# Designing a minibinder against a bacterial acetyltransferase

A surface made of strands and loops poses a chemical problem: its nonpolar side chains lie among backbone amides and carbonyls, and a partner that covers the former may also strip water from the latter. Here, an 82-residue minibinder was edited against such a site on a bacterial acetyltransferase. All structures and binding outcomes below came from computation, and none was measured.

Target sequence: MATVLIEKRATVSQGAHLCAGTHDINDPTHPLVTRPISIGQSAWIAAEAFVGPGVTIARSTVVGARAVVFRDTEEFGVYTGNPAKLVKHRDRASAESTDG

Starting binder sequence: QSDRAFDFWTQPVPLDAGASASDNVSAIVSLYQRLSDAGVPVSELKRELRRFAEMNFRPDGVDVDVDVDDDGTLQITIRPAQ

Here is the predicted structure of the unmutated complex.
Amino acid sequence: MATVLIEKRATVSQGAHLCAGTHDINDPTHPLVTRPISIGQSAWIAAEAFVGPGVTIARSTVVGARAVVFRDTEEFGVYTGNPAKLVKHRDRASAESTDG
Amino acid sequence: QSDRAFDFWTQPVPLDAGASASDNVSAIVSLYQRLSDAGVPVSELKRELRRFAEMNFRPDGVDVDVDVDDDGTLQITIRPAQ
Repeated sequence: MATVLIEKRATVSQGAHLCAGTHDINDPTHPLVTRPISIGQSAWIAAEAFVGPGVTIARSTVVGARAVVFRDTEEFGVYTGNPAKLVKHRDRASAESTDG
Repeated sequence: QSDRAFDFWTQPVPLDAGASASDNVSAIVSLYQRLSDAGVPVSELKRELRRFAEMNFRPDGVDVDVDVDDDGTLQITIRPAQ
């Protein structure tokens, strides 16, 4: 059992993939393993980005287009690439204005 | 089991058989975003998302519960069908 939580004002763009489940390839039966995903308030998951099982996307995080995230993020962080890496932090005043 | 037990070797691949369940979750999230952007009220959004999930998950033997609370937070719970 796994929960995918998308908090208020978060944006999940076209083609983004939130993958809560995978199979344990080291077990010959390949059992389904699920871990929760949480997309924090006002986070932005850009087009075709990937978020893996068990990942918490912290509030106001930006995950860049086609980025692949397998680790929890920092609030207001901007993440790009595969694997996704923190490249900068957002301006908090700007991010809070978007929160509305 | 530690949260980090699956960090490297359990990473999803495009051809993983489990991807179909994750694709359906992502489709629910995409529908949620489209309807929310169009200004659909939360009660109607919740109803439409539940109908979509029932159509797409019951054949897979996975039970999916979809809820949207009053502030618009989406929660999807995935569990084995009973």

In the starting model, the binder's second strand paired with the backbone of target Ala2, Val4 and Ile6. Its first helix lay against target Val4 and Ile6 and the loop residues from Thr11 to Cys19. At each step, a script edited the parent sequence, meaning the best design so far. Edits always refer to binder positions.

## The helix face and the paired strand

Step 1 combined G18A, S26N and S36R, and predicted binding improved. Binder Arg36 donated a hydrogen bond to the backbone of target Ala10, where the short serine had made no lasting contact. The other helix edits showed little: Ala18 lost glycine's faint contact with target His23, and Asn26 only grazed target Ala16, giving up serine's hydrogen bond to the target Leu18 backbone. Nearby, binder Tyr32 settled against target Ile6. Arginine's reach was a plausible advantage, but no edit could be credited alone. All three were carried forward.

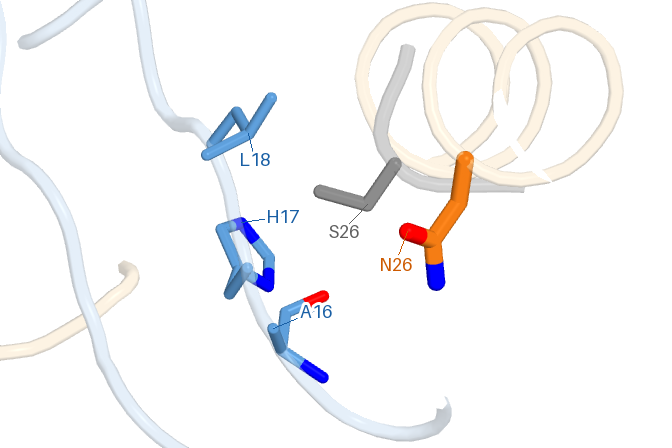
S26N beside target Ala16, His17 and Leu18, with the old side chain gray, the new one orange and target residues blue. The close-ups each come from a single predicted structure, whose polar contacts are dashed; some don't hold up in repeat predictions, and the text doesn't count them.

In step 2, I76S reduced predicted binding. Binder Ile76 had formed a backbone hydrogen bond with target Val4, and with serine the complex could not be modelled reliably. Serine has the same backbone groups, so the loss probably reflected isoleucine's nonpolar bulk or its preference for strands. The edit was discarded.

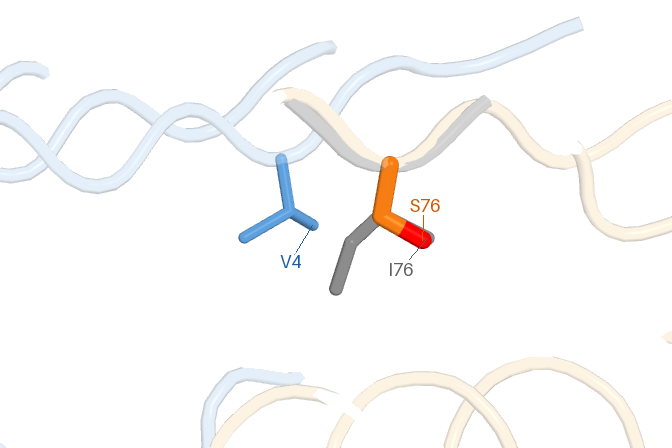
I76S near target Val4.

Q33M, in step 3, improved predicted binding and entered the parent sequence. Binder Gln33 had rested against target Thr11 and Val12 and hydrogen-bonded to the Val12 backbone. Methionine kept the packing without the bond, while binder Asn26 gained contact with target His17. A flexible nonpolar side chain apparently suited this patch better than an amide, which is costly to remove from water.

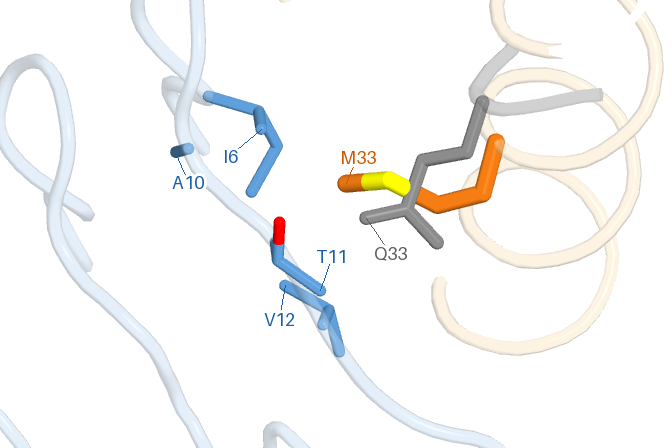
Q33M among target Ile6, Ala10, Thr11 and Val12.

Step 4 introduced N26P, V62I and I76T, and predicted binding was greatly reduced. In the parent sequence, Asn26 now lay against target His17 and Leu18 and hydrogen-bonded to the Leu18 backbone, Val62 brushed target Leu32, and Ile76 paired with target Val4. The variant had no dependable placement and was dropped. Proline may have disrupted the helix, and threonine again made position 76 polar, but their effects could not be separated.

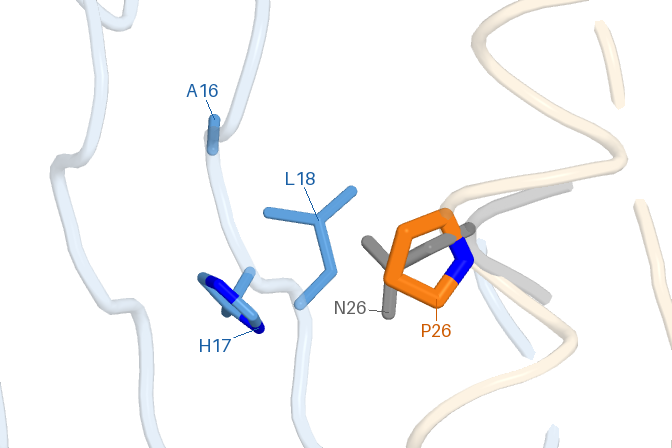
N26P beside target Ala16, His17 and Leu18.

With G61W, L74K and Q75Y in step 5, predicted binding fell sharply. Binder Leu74 had both packed against and backbone-paired with target Ile6, whereas lysine only skimmed target Glu7, Lys8 and Arg9. Tyr75 met target Glu7 in place of Thr3 and Leu5, and position 61 stayed clear of the target. The binder moved, losing the bond between its Ile76 and target Val4. New salt bridges from binder Asp69 and Asp71 to target Lys8 and Arg9 evidently did not make up for the lost strand pairing. The edits were rejected.

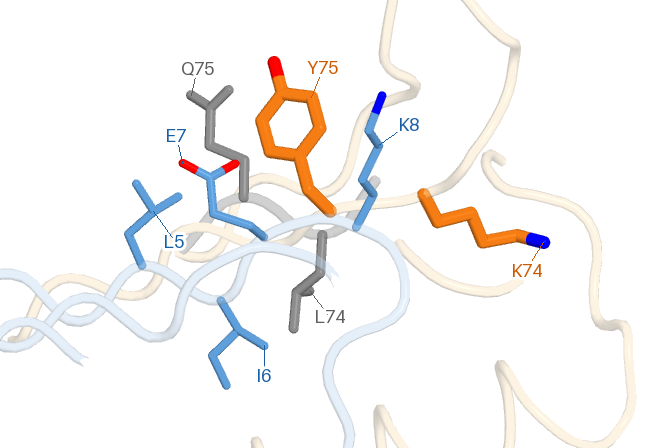
Q75Y and L74K near target Leu5, Ile6, Glu7 and Lys8, with the old binder overlaid on the new pose.

## The start of the helix and its neighbours

Step 6, S22N, improved predicted binding. Binder Ser22 had hydrogen-bonded to target His17. Asparagine instead lay against target Cys19 and bonded to the backbone of Ala20 and Gly21. Its longer side chain carries both a donor and an acceptor, which probably matched this stretch of backbone better. The edit was retained.

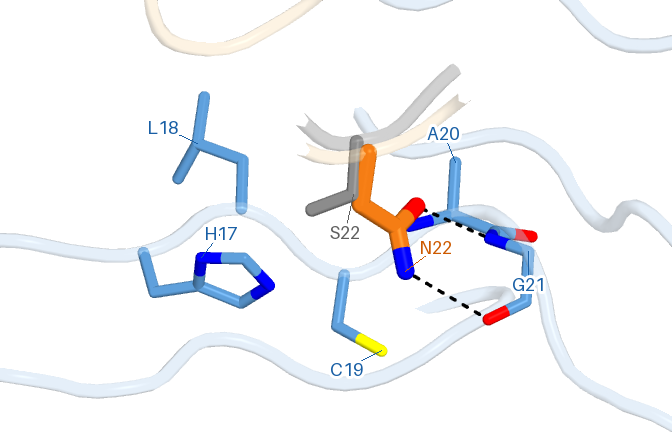
S22N beside target His17 through Gly21.

Predicted binding was reduced in step 7 by W9E, T77D and I78A, which were not kept. Binder Glu9 lost tryptophan's contact with target Leu32, and Asp77 exchanged packing against target Met1 for a hydrogen bond to Thr3. Ala78 preserved the backbone bond to target Ala2. The binder also shifted, drawing its Ala18 away from target Thr22 and His23. Removing two large nonpolar side chains may have loosened the arrangement, although no single cause was established.

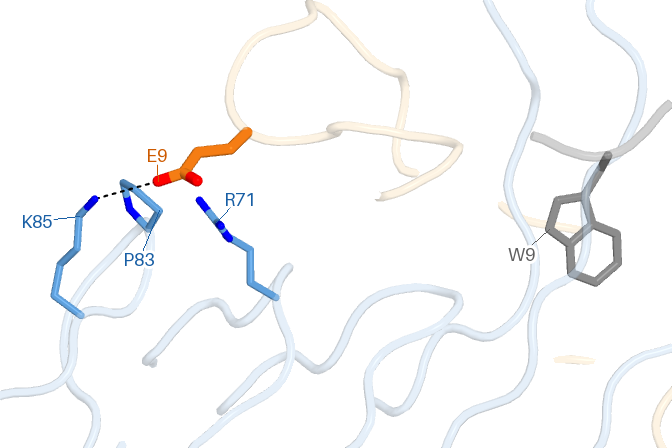
W9E with target Arg71, Pro83 and Lys85, the old binder superimposed on the new pose.

V13M left predicted binding essentially unchanged in step 8, so the parent sequence stood. Binder Val13 had only brushed target Leu32, and methionine found no stable partner. Binder Asp16 gained a hydrogen bond to target His23 without evident benefit.

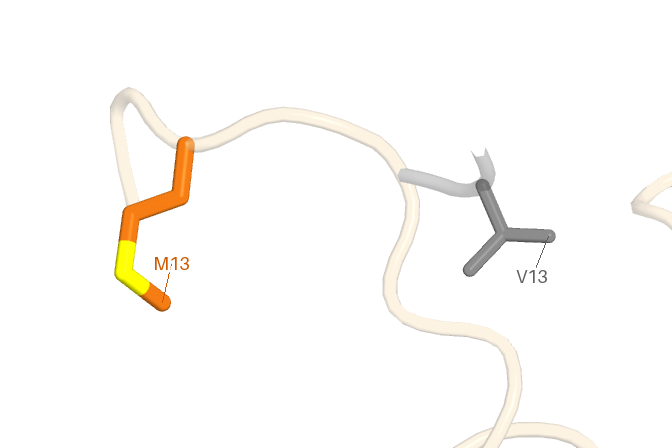
V13M, with the old binder overlaid on the new pose and no target residue near enough to draw.

Step 9 brought A17P, V64L and T77D, again with predicted binding about the same, and none was adopted. Binder Pro17 kept alanine's faint contact with target Leu32 but not His23, and position 64 remained off the interface. Asp77 once more traded target Met1 for a bond to Thr3. Its tolerance here suggested that W9E or I78A had contributed more to the loss in step 7.

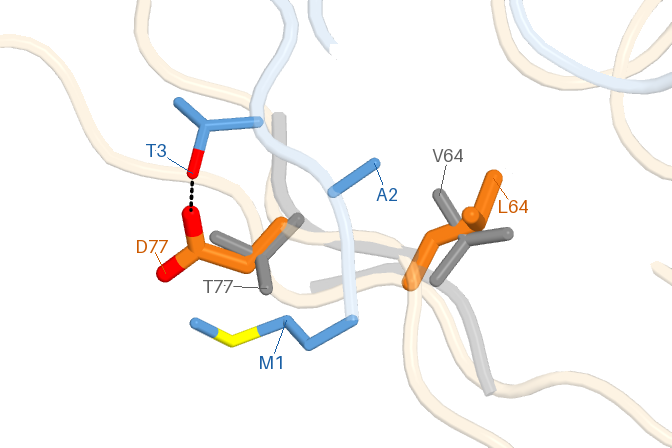
T77D and V64L, with target Met1, Ala2 and Thr3.

## The middle of the helix and the preceding loop

N26A reduced predicted binding in step 10 and was discarded. Binder Asn26 had nestled against target His17 and Leu18, hydrogen-bonding to His17 and to the Leu18 backbone. Alanine made none of these contacts, and binder Val29 lost touch with target Ile6. Because alanine favors helices, the missing amide was a likelier explanation than a weakened helix.

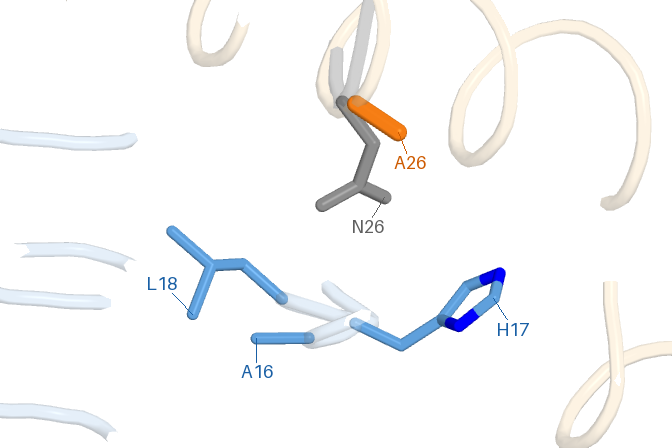
N26A beside target Ala16, His17 and Leu18.

In step 11, W9L left predicted binding at about the same level and was not adopted. Leucine lost the contact between binder Trp9 and target Leu32, so that contact appeared dispensable. Its loss alone was therefore unlikely to explain step 7.

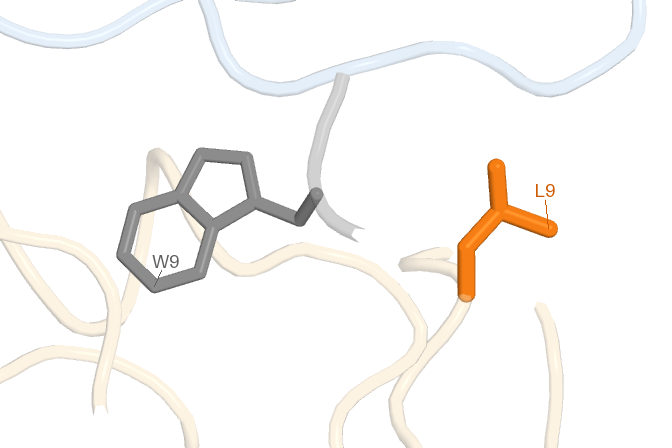
W9L, with the old binder laid over the new pose and no target residue within drawing range.

Step 12 tested N26W, which greatly reduced predicted binding and was rejected. The indole lay against target Ser13 and Gln14, abandoning asparagine's bonds to His17 and Leu18. Binder Asn22 also lost its bond to target Gly21, and binder Ala18 its contact with target His23. Together with step 10, this suggested that position 26 needed both compact size and suitably placed polar groups.

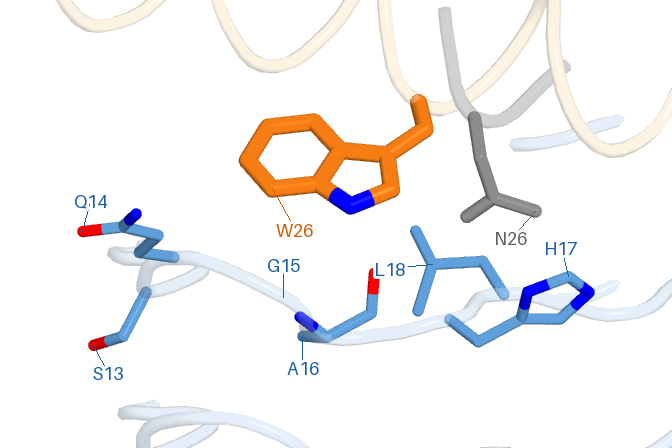
N26W beside target Ser13 through Leu18.

Q1S, V13M and A17P made no appreciable difference to predicted binding in step 13. Binder position 1 stayed free of the target, Met13 again lost valine's faint contact, and Pro17 sat more firmly against target Leu32 than alanine had. Proline is often tolerated at the start of a helix, as it seemed to be here. The parent sequence was kept.

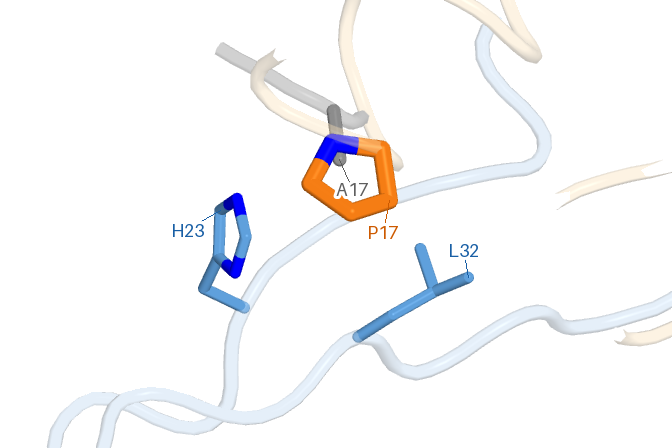
A17P near target His23 and Leu32.

Predicted binding was also effectively unchanged by D7S in step 14, and the edit was set aside. Binder Asp7 had marginal contacts with target Met1 and Leu32, which serine lacked. The bond between binder Asp16 and target His23 appeared, as in steps 8, 9 and 13, again without a gain.

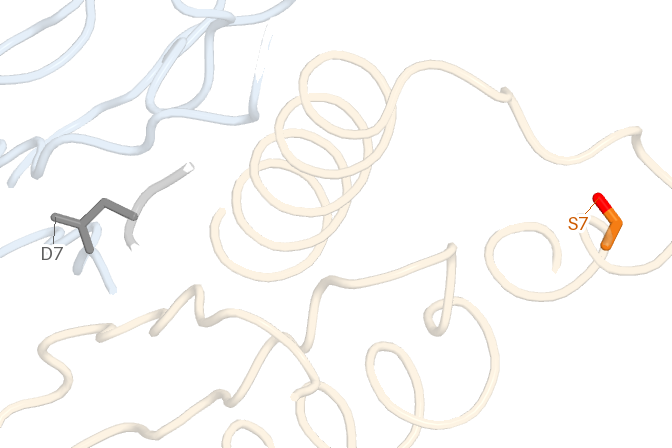
D7S, with the old binder overlaid on the new pose and no target residue close enough to show.

Step 15, T10R, neither improved nor reduced predicted binding noticeably and was not carried forward. Neither threonine nor arginine engaged the target from this binder loop, so the added charge apparently had no partner.

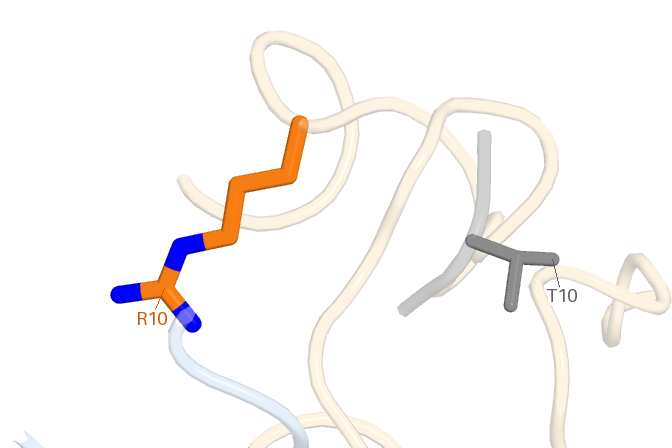
T10R, with the old binder superimposed on the new pose and no target residue near enough to draw.

After L15E in step 16, predicted binding stayed much the same, as did the parent sequence. Binder Leu15 had merely grazed target His23, and glutamate held no contact, consistent with a peripheral position.

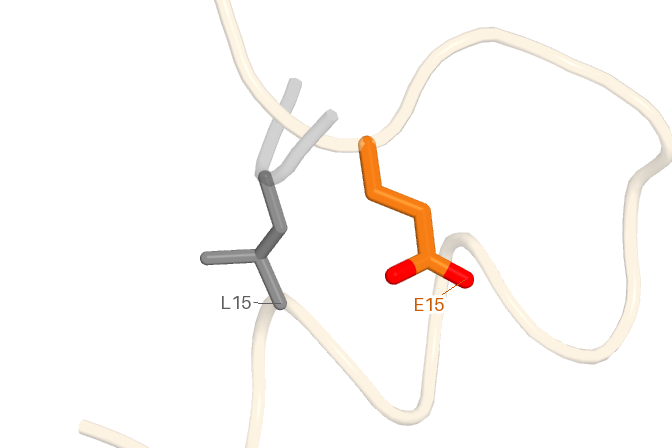
L15E, with the old binder laid over the new pose and no target residue close enough to include.

## The helix beside target Ile6

Y32I, in step 17, strongly reduced predicted binding and was discarded. Binder Tyr32 had rested against target Ile6, whereas isoleucine made no persistent contact. A new hydrogen bond from binder Arg36 to target Thr11 did not compensate. Nonpolar character alone seemed insufficient: isoleucine lacks the ring's reach, and its branching next to the backbone can suit a helix poorly.

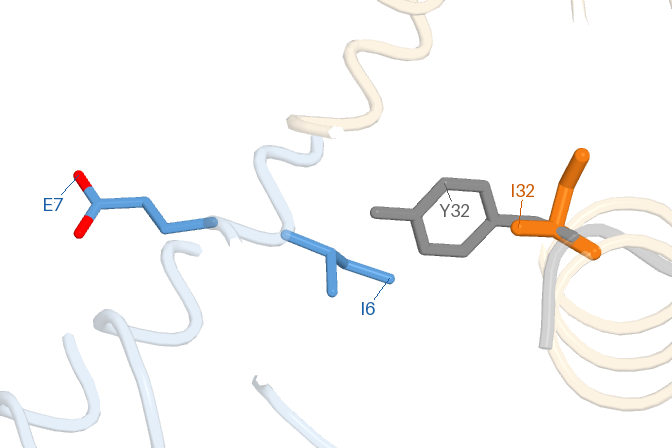
Y32I near target Ile6 and Glu7.

## The assembled interface

The best design was the one produced in step 6, carrying G18A, S22N, S26N, Q33M and S36R. Its predicted binding was greatly improved over the start, and its interface was modelled with confidence.

Final binder sequence: QSDRAFDFWTQPVPLDAAASANDNVNAIVSLYMRLRDAGVPVSELKRELRRFAEMNFRPDGVDVDVDVDDDGTLQITIRPAQ

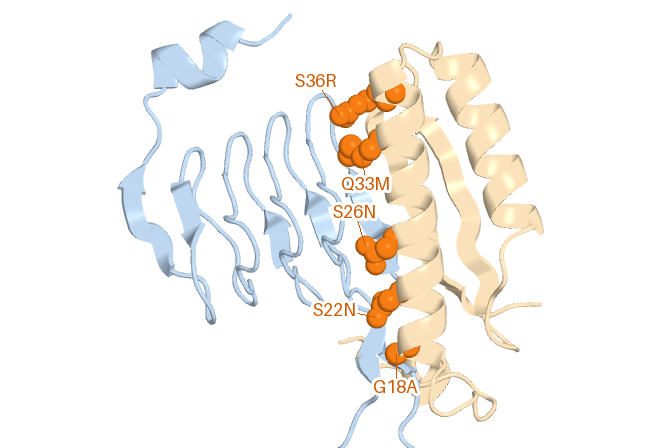
The whole final complex, with the target pale blue, the binder pale orange and side chains that differ from the start as orange spheres.

The predictions favored a binder strand whose positions 74, 76 and 78 paired with the backbone of target Ile6, Val4 and Ala2. Nonpolar residues there seemed preferable, with the clearest evidence for Ile76.

On the binder helix, they favored nonpolar or aromatic side chains against the target's hydrophobic patch: Val25 at Val4, Val29 at Ile6 and Val12, Tyr32 at Ile6, and Met33 at Thr11 and Val12. Compact amides at binder positions 22 and 26 suited the target stretch from His17 to Gly21. Binder Ala18 lay against target Gly21 to His23, and Arg36 reached the target Ala10 backbone, although neither was tested alone.

The predictions argued against serine at binder position 76, alanine or tryptophan at 26, isoleucine at 32, and combinations that displaced the strand pairing. Edits in the loop before the helix mostly made little difference.